An antibody Fv against a SUEL-type lectin domain

The starting design was an antibody Fv, with paired heavy and light variable domains, set against a largely helical face of a SUEL-type lectin domain-containing protein from Brassicaceae. All structures and binding effects here are model predictions, and experiments might show something different.

Target sequence: MTRISCDKPKYVITKITFAEYGNPTGTCGDFRHGNCSAPATLRLVKKNCLGKPKCVLLVTDEMFGPSHCKGAPMLAVQATCTIA

Starting design: VH: EVQLVQSGAEVKKPGESLRISCKGSGYIFTEAVISWVRQMPGKGLEWMGRIIPANSVTNYSPSFQGHVTLSADKSISTAYLQWSSLKASDTAIYYCARSLLNLPGTLFSWGQGTLVTVSS VL: DIQMTQSPSSLSASVGDRVTITCRASQSIDDDLNWYQQKPGKAPKLLIYAADILKSGVPSRFSGRLSGTDFTLTISSLQPEDFATYYCQQAYSTPYTFGQGTKVEIK

Backbone model:
Amino acid sequence: MTRISCDKPKYVITKITFAEYGNPTGTCGDFRHGNCSAPATLRLVKKNCLGKPKCVLLVTDEMFGPSHCKGAPMLAVQATCTIA
Amino acid sequence: EVQLVQSGAEVKKPGESLRISCKGSGYIFTEAVISWVRQMPGKGLEWMGRIIPANSVTNYSPSFQGHVTLSADKSISTAYLQWSSLKASDTAIYYCARSLLNLPGTLFSWGQGTLVTVSS
Amino acid sequence: DIQMTQSPSSLSASVGDRVTITCRASQSIDDDLNWYQQKPGKAPKLLIYAADILKSGVPSRFSGRLSGTDFTLTISSLQPEDFATYYCQQAYSTPYTFGQGTKVEIK
């Protein structure tokens, strides 16, 4: 599971600035796409998280669709919170 | 592997009570949503309702509200569909199906079905 | 409640044919539309979710598309194992209603 939450009361997630279920690299603020990914990842993260103060995402092929990666896929997500 | 194993076929008379079961394995039961789906003989699929086993929160289709009860026992990873008073029109196959909390309406895994026959 | 209207109710086709089944929602459901396949005497099986995501293990000849409230399931080259009944289902809001089904038969 991956948890995304806003630090401050009354803040909600208003933008997803990066999302990949695949083989992303980097760290928060500097994520980069890898060479394999589930193409619907950004859409599904937005659907589950936008407008909420927090969301929890199951990190599985069932959730995001197949990534077609050779190794175990990982999820990287970067989001912006603003006051509701 | 994910499995949903349902209790066996039932033959009942109108007015009798019945509880059928759906035992899950191969996934974390408290991270799932369990839906029940009816299929009357020769007919299509009808979503009946769902339960979230983690907190026992239910949601019923208006067509089934008040006629059936959904419950779950987390200790044995089992969901239940129950009637207090069966009608002949309840004759059907009943499926349980598992969704993800993030995709609560998407039925990823299905039980084999339980045939319920209600006749005089 | 959101009504899901499938067409056609049945069709006859030959192995190798391109088959298209349509499903229309009575209101906007975003992309929250699933497709299931059911063979006689068996439980339904999820093929496609979120309008166009193939479930893992589903053959690539199956695809889904959406345009507004119109959704399509396409089988690009029908195989013998694809003769079945297909259901759409909206997952936007409860009750998560199904279409009436489309039976695909051998011609």
């Amino acid at each position: 599971m991956t948890r995304i939450s806003c630090d401050k009361p009354k803040y909600v997630i208003t933008k997803i600035t990066f999302a990949e279920y695949g083989n992303p690299t980097g760290t928060c603020g500097d994520f980069r796409h890898g060479n394999c990914s589930a193409p619907a990842t950004l859409r599904l993260v937005k659907k589950n998280c936008l407008g909420k103060p927090k969301c929890v995402l199951l990190v599985t092929d069932e959730m995001f669709g197949p990534s077609h990666c050779k190794g175990a896929p990982m999820l990287a997500v970067q989001a912006t919170c603003t006051i509701a | 592997e994910v499995q949903l194993v349902q209790s066996g076929a039932e033959v009942k008379k109108p007015g009798e009570s019945l509880r059928i079961s759906c035992k899950g394995s191969g996934y974390i039961f408290t991270e799932a949503v369990i839906s029940w789906v009816r299929q009357m003989p020769g007919k299509g699929l009808e979503w009946m309702g769902r339960i979230i086993p983690a907190n026992s929160v239910t949601n019923y289709s208006p067509s089934f509200q008040g006629h059936v009860t959904l419950s779950a026992d987390k200790s044995i990873s089992t969901a239940y569909l129950q009637w207090s008073s069966l009608k002949a029109s309840d004759t059907a196959i009943y499926y349980c199906a598992r969704s993800l909390l993030n995709l609560p309406g998407t039925l990823f895994s299905w039980g084999q079905g339980t045939l319920v026959t209600v006749s005089s | 409640d959101i009504q899901m209207t499938q067409s056609p109710s049945s069709l006859s086709a030959s192995v190798g044919d391109r088959v298209t089944i349509t499903c229309r929602a009575s209101q906007s459901i975003d992309d929250d539309l699933n497709w299931y396949q059911q063979k006689p005497g068996k439980a339904p099986k999820l093929l496609i979710y979120a309008a166009d995501i193939l479930k893992s293990g589903v053959p690539s000849r199956f695809s889904g598309r959406l345009s507004g409230t119109d959704f399509t399931l396409t089988i690009s080259s029908l195989q013998p194992e694809d003769f079945a009944t297909y259901y759409c289902q909206q997952a936007y809001s409860t009750p998560y209603t199904f279409g009436q089904g489309t039976k695909v038969e051998i011609k």

Numbering runs sequentially along each chain, with no antibody scheme. Binder residues are marked heavy or light, and all others belong to the target.

CDR-H3 lay across the target's Leu58, Glu62 and Met63. Heavy Leu100 rested against all three, heavy Leu103 against Met63 and heavy Phe108 against Glu62, which also formed a salt bridge with heavy Arg98. Heavy Asn102 touched Met63 and hydrogen-bonded to Asn48 and to the backbone of Val56 and Leu58. From CDR-H1, heavy Glu31 reached Met1.

The light chain faced the helix bearing Arg43 and Lys47. Light Asp31 formed salt bridges with both, light Asp32 with Lys47 and light Asp52 with Arg43. Light Ala50 made a backbone hydrogen bond to Arg43, and light Ile53 lay against Ala40 and Leu44. Light Tyr49, a framework residue, hydrogen-bonded to the backbone of Asp61, Glu62 and Gly65. Each mutant was made from, and compared with, the best design at that point, called the parent.

1. The binder with threonine in place of heavy Asn102 was predicted to underperform the parent. Threonine kept the contact with Met63 but lost the hydrogen bonds to Asn48 and to the backbone of Val56 and Leu58. Its hydroxyl sits closer to the main chain than the asparagine amide does, and probably could not reach the same partners.

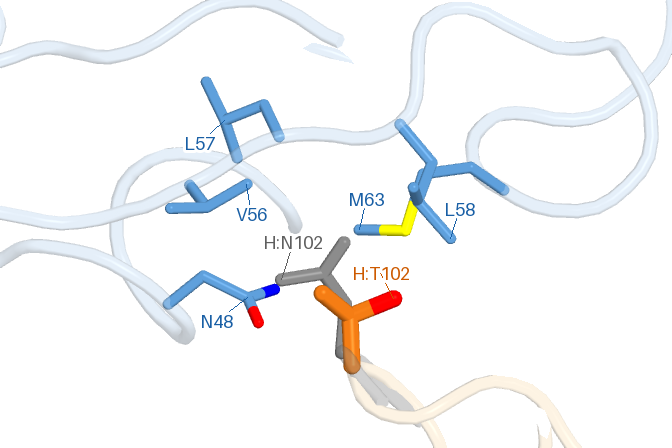
Threonine in place of heavy Asn102 near the target's Asn48, Val56, Leu58 and Met63, with the old side chain gray, the new one orange and target residues blue. Here and below, any dashes link polar atoms that lie close in one sampled model; a bond that most other predictions lack is treated as absent in the text.

2. Relative to the parent, tyrosine in place of heavy Asn102 seemed in the model to strongly disfavor complex formation. The mutant could not be placed reliably on the target, so there were no new contacts to read. A large ring would plausibly be hard to fit where a compact amide had bonded directly to the target's backbone.

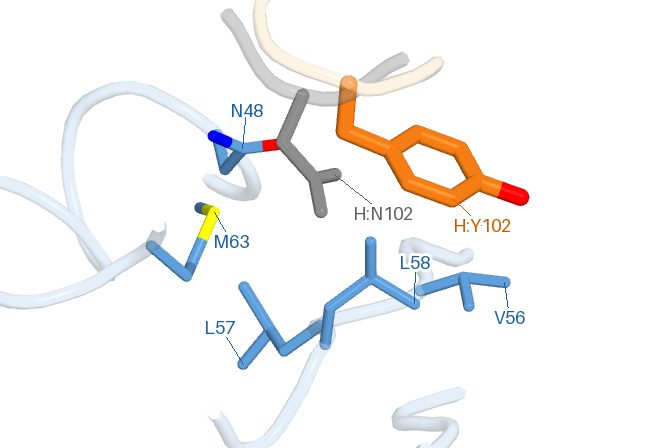
Tyrosine in place of heavy Asn102, with the target's Asn48, Val56, Leu58 and Met63.

3. With valine in place of light Tyr49, affinity was estimated to be far lower than the parent's. No dependable binding arrangement emerged. Tyrosine had reached from the framework to the backbone of Asp61, Glu62 and Gly65, and a short, branched side chain offers neither that reach nor a hydroxyl. Either loss could have mattered.

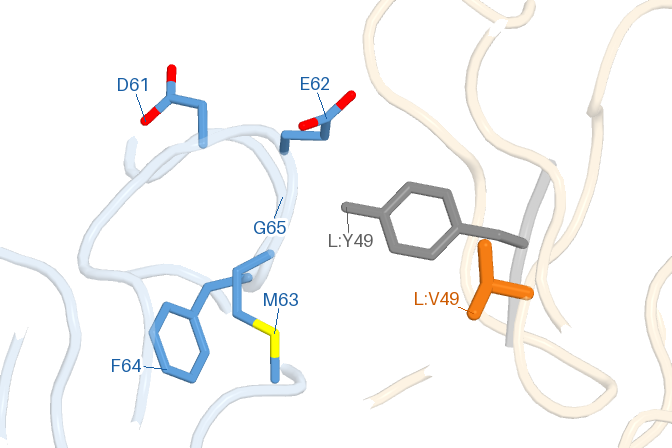
Valine in place of light Tyr49, beside the target segment from Asp61 to Gly65.

4. The binder carrying histidine in place of heavy Asn102 was predicted to fall far short of the parent. Its position on the target was left uncertain. Histidine can both donate and accept hydrogen bonds, as asparagine can, but it does so from a bulkier, rigid ring. Polarity alone was apparently not enough at this site.

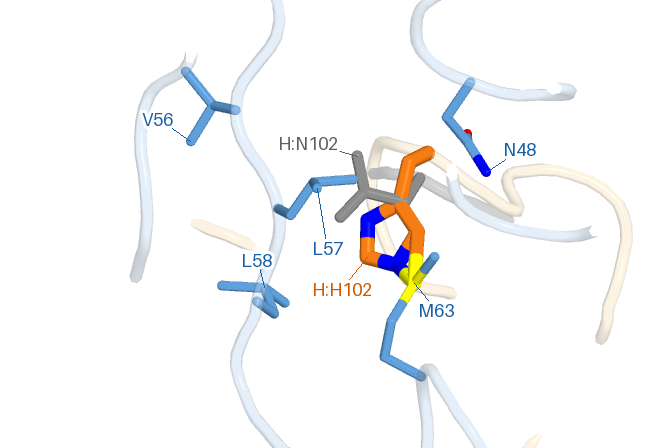
Histidine in place of heavy Asn102, with the target's Asn48, Val56, Leu58 and Met63.

5. Aspartate in place of heavy Phe108, in CDR-H3, appeared in the prediction to work strongly against complex formation. The model settled on no trustworthy complex. Phenylalanine had lain against Glu62, so the substitution would put one carboxylate near another. Repulsion is a reasonable inference, perhaps with competition for heavy Arg98, though the loss of the ring could not be separated from the added charge.

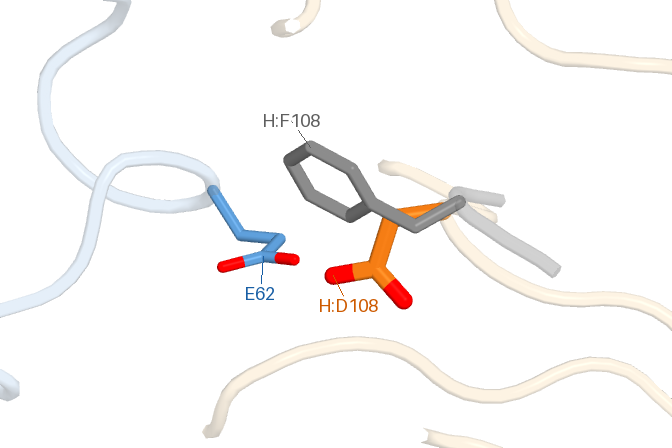
Aspartate in place of heavy Phe108, with the target's Glu62.

6. The affinity of the mutant with leucine in place of heavy Asn102 was estimated to be lower than the parent's. Leucine lay against Leu57 and Met63 but could make none of the amide's hydrogen bonds, and heavy Glu31 also lost touch with Met1. The two non-aromatic replacements had thus cost less than the two rings, yet none equaled asparagine. The site seemed to need both a compact shape and well-placed hydrogen-bonding groups.

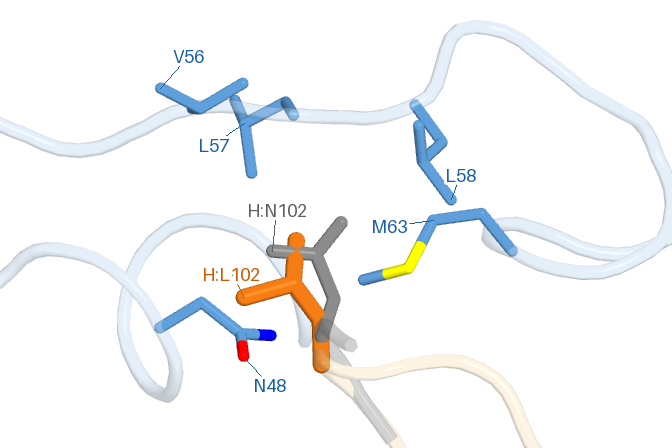
Leucine in place of heavy Asn102, with the target's Asn48, Val56, Leu57, Leu58 and Met63.

7. The binder with isoleucine in place of light Tyr49 was predicted to do much worse than the parent. As with valine, the model could not say with any assurance where it sat. The extra carbon was evidently little help, which suggested that a branched aliphatic side chain could not stand in for tyrosine along the stretch from Asp61 to Gly65.

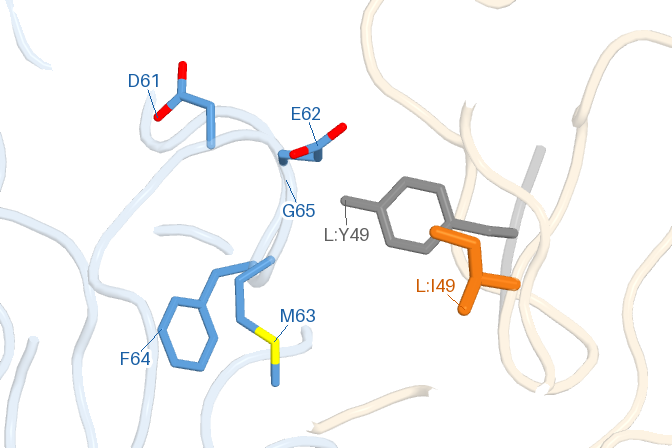
Isoleucine in place of light Tyr49, beside the target segment from Asp61 to Gly65.

8. Compared with the parent, asparagine in place of light Ile53 seemed in the model to sharply disfavor complex formation. No well-defined complex was obtained. This CDR-L2 isoleucine had covered Ala40 and Leu44, whose side chains offer an amide nothing to bond with. Putting a polar group against that hydrophobic patch was the likely penalty.

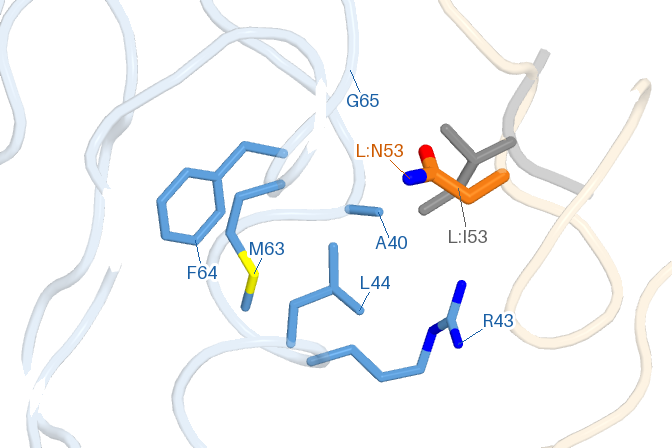
Asparagine in place of light Ile53, with target residues including Ala40, Arg43 and Leu44.

9. With tryptophan in place of heavy Glu31, affinity was estimated to be close to the parent's. Tryptophan rested against Met1 just as glutamate had, and found no further partner. That two such different side chains served equally well suggested a permissive position at the rim of the interface. The parent kept its glutamate.

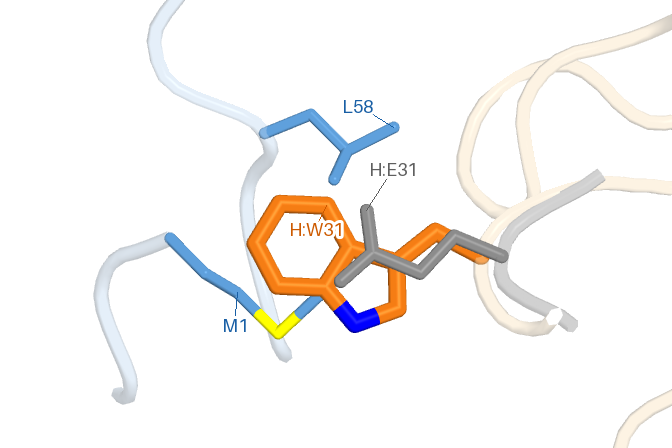
Tryptophan in place of heavy Glu31, with the target's Met1 and Leu58.

10. The binder with lysine in place of light Asp32 was predicted to underperform the parent. The salt bridge from this CDR-L1 position to Lys47 gave way to a glancing contact, and neighboring light Asp31 lost its own bridge to Lys47. Reversing the charge had set lysine against lysine, which probably disturbed the pairing for both positions.

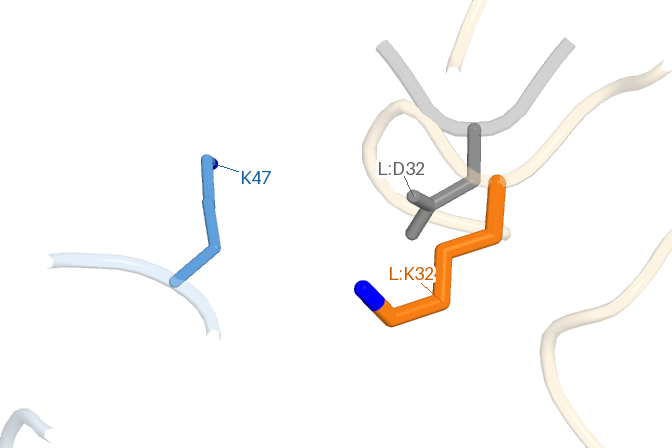
Lysine in place of light Asp32, with the target's Lys47.

11. Relative to the parent, glutamate in place of light Asp31 seemed, by prediction, to favor complex formation. Aspartate had lain against Arg43 and formed salt bridges with Arg43 and Lys47, whereas glutamate only grazed Arg43. The contacts therefore did not explain the gain, although the negative charge near the basic helix was preserved. This mutant became the parent.

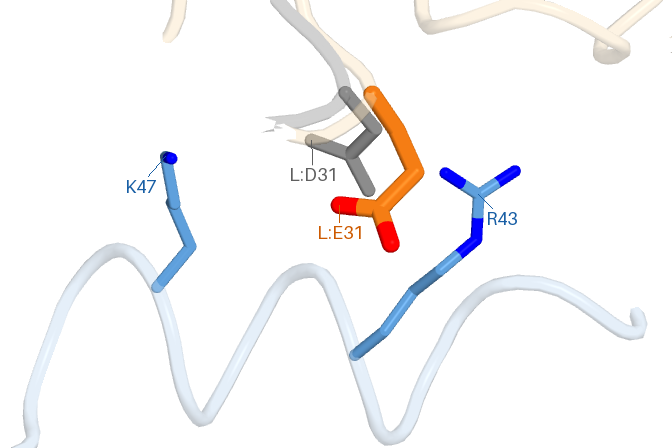
Glutamate in place of light Asp31, with the target's Arg43 and Lys47.

12. The affinity of the mutant with phenylalanine in place of light Tyr49 was estimated to be lower than that of the new parent. Without the hydroxyl, the hydrogen bonds to the backbone of Asp61, Glu62 and Gly65 were gone, and the ring only brushed Glu62, Met63 and Gly65. The penalty was milder than valine or isoleucine had brought in the starting design. The ring itself thus seemed to matter, with the hydroxyl adding something in this parent.

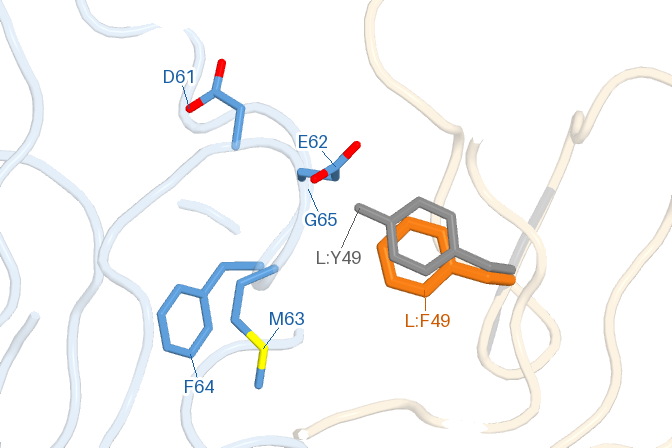
Phenylalanine in place of light Tyr49, beside the target segment from Asp61 to Gly65.

13. The binder with phenylalanine in place of heavy Leu100 and proline in place of light Asp52 was predicted to fare far worse than the parent. It had no reliable placement on the target. The ring might have crowded the site formed by Leu58, Glu62 and Met63, while proline could not keep the salt bridge to Arg43 and might have distorted CDR-L2. Neither substitution was tried alone, so the loss could not be assigned to either.

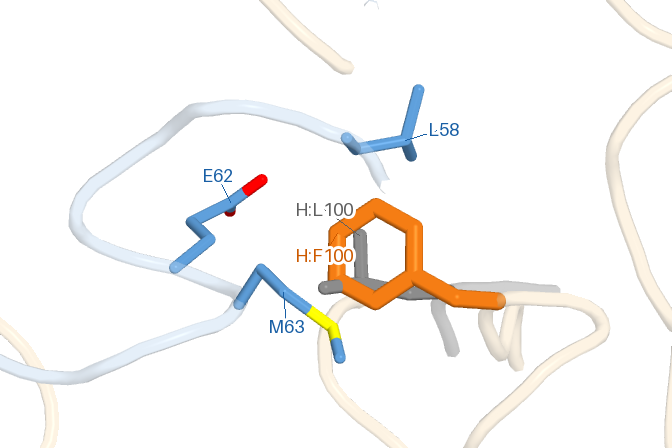
Phenylalanine in place of heavy Leu100, with the target's Leu58, Glu62 and Met63.

14. Together, phenylalanine in place of light Ala50 and valine in place of light Ile53 appeared in the model to favor complex formation over the parent. Where alanine had made a backbone hydrogen bond to Arg43, the ring lay against Arg43, Leu44 and Lys47, whose long hydrocarbon portions suit an aromatic neighbor. Valine gave up isoleucine's close fit with Ala40 and Leu44 and only skimmed Ala40, Arg43, Phe64 and Gly65. Elsewhere, heavy Leu103 gained contact with Leu44 and Lys47, and light Tyr49 lost its bond to Asp61. The smaller valine may have made room for the ring, but the gain could be credited only to the pair. Both were carried forward.

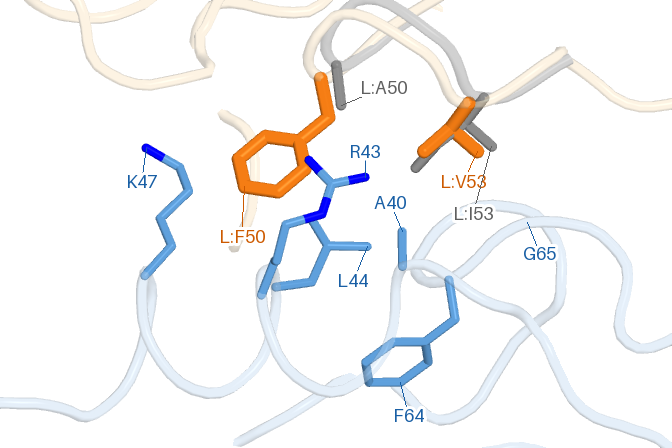
Phenylalanine in place of light Ala50 and valine in place of light Ile53, with the target's Ala40, Arg43, Leu44, Lys47, Phe64 and Gly65.

15. With phenylalanine in place of light Tyr49, now in the revised CDR-L2 setting, affinity was estimated to be about the same as the parent's. The hydrogen bonds to Glu62 and Gly65 disappeared and heavy Leu103 lost Leu44, but the ring now settled against Met63. The same substitution had been unfavorable before, so the hydroxyl's value apparently depended on its surroundings. Here it had less bonding to give up, and the better-seated ring may have compensated. Tyrosine was retained.

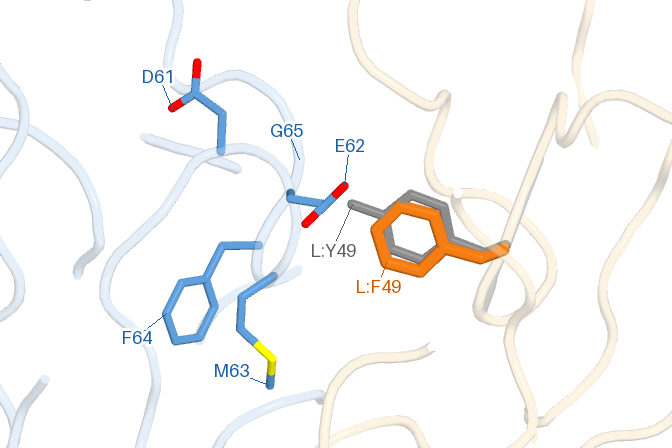
Phenylalanine in place of light Tyr49, with the target's Asp61, Glu62, Met63, Phe64 and Gly65.

16. The binder with glutamine in place of heavy Phe108 was predicted to roughly match the parent. Glutamine stayed against Glu62 and added a hydrogen bond to its backbone, while heavy Leu103 lost contact with Leu44 and Lys47. A ring was evidently dispensable here, which pointed to aspartate's charge or short reach as the cause of its earlier penalty. The parent kept phenylalanine.

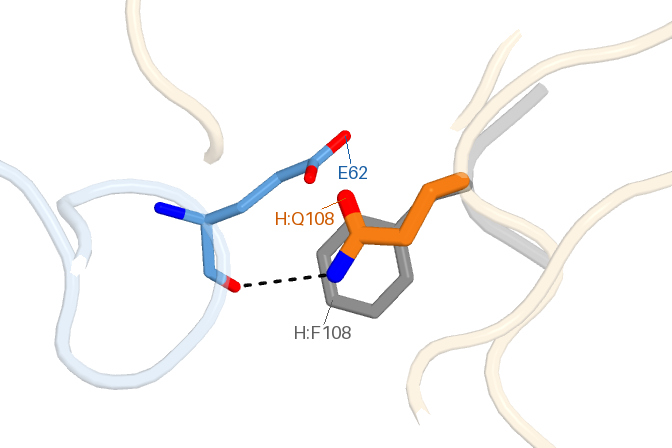
Glutamine in place of heavy Phe108, with the target's Glu62.

17. Relative to the parent, phenylalanine in place of heavy Leu101 seemed in the prediction to favor complex formation. This CDR-H3 leucine had made no lasting contact with the target, whereas the ring reached Met1, Val56 and Leu58. It probably helped by covering hydrophobic surface that leucine had left open, without costing heavy Asn102 its hydrogen bonds next door. The substitution was kept.

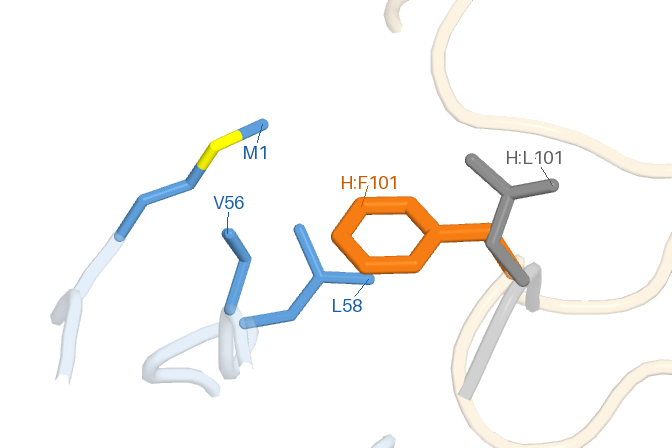
Phenylalanine in place of heavy Leu101, with the target's Met1, Val56 and Leu58.

That mutant was the best design overall, with a confidently modelled interface and predicted binding far better than at the start. It carried glutamate in place of light Asp31, phenylalanine in place of light Ala50, valine in place of light Ile53 and phenylalanine in place of heavy Leu101.

Final design: VH: EVQLVQSGAEVKKPGESLRISCKGSGYIFTEAVISWVRQMPGKGLEWMGRIIPANSVTNYSPSFQGHVTLSADKSISTAYLQWSSLKASDTAIYYCARSLFNLPGTLFSWGQGTLVTVSS VL: DIQMTQSPSSLSASVGDRVTITCRASQSIDEDLNWYQQKPGKAPKLLIYFADVLKSGVPSRFSGRLSGTDFTLTISSLQPEDFATYYCQQAYSTPYTFGQGTKVEIK

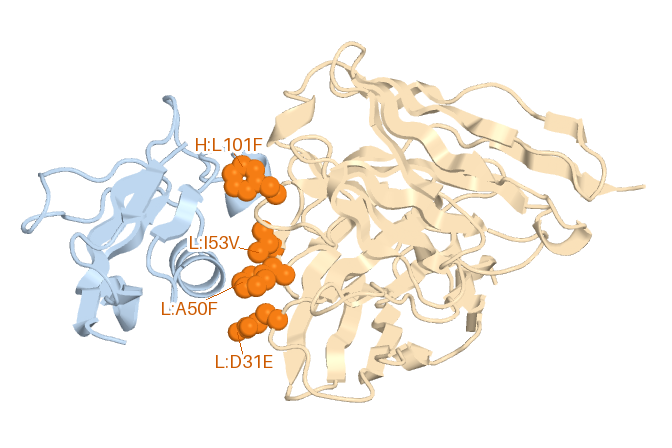
The whole final complex, with the target pale blue, the binder pale orange and the side chains that differ from the start as orange spheres.

On the heavy chain, the predictions favored a precisely placed amide amid hydrophobic side chains. Heavy Asn102 bonded to Asn48 and the backbone of Val56 and Leu58, and every replacement tried was worse, the rings most of all. Beside it, phenylalanine at heavy 101 covered Met1, Val56 and Leu58. Heavy Leu100 and Leu103 lay against Met63, and heavy Arg98 paired with Glu62, though none of these was tested alone. Heavy 108 accepted phenylalanine or glutamine, and heavy 31 glutamate or tryptophan.

On the light chain, the predictions favored an aromatic ring at light 49, with tyrosine the safer choice, and phenylalanine at light 50 paired with valine at light 53 over the helix bearing Arg43, Leu44 and Lys47. Light Asp32 and Asp52 supplied salt bridges to Lys47 and Arg43, and glutamate was preferred at light 31 despite making no firm contact in the final model. The predictions argued against a positive charge facing Lys47, aspartate beside Glu62, a polar amide against Ala40 and Leu44, branched aliphatic residues at light 49, and phenylalanine at heavy 100 combined with proline at light 52.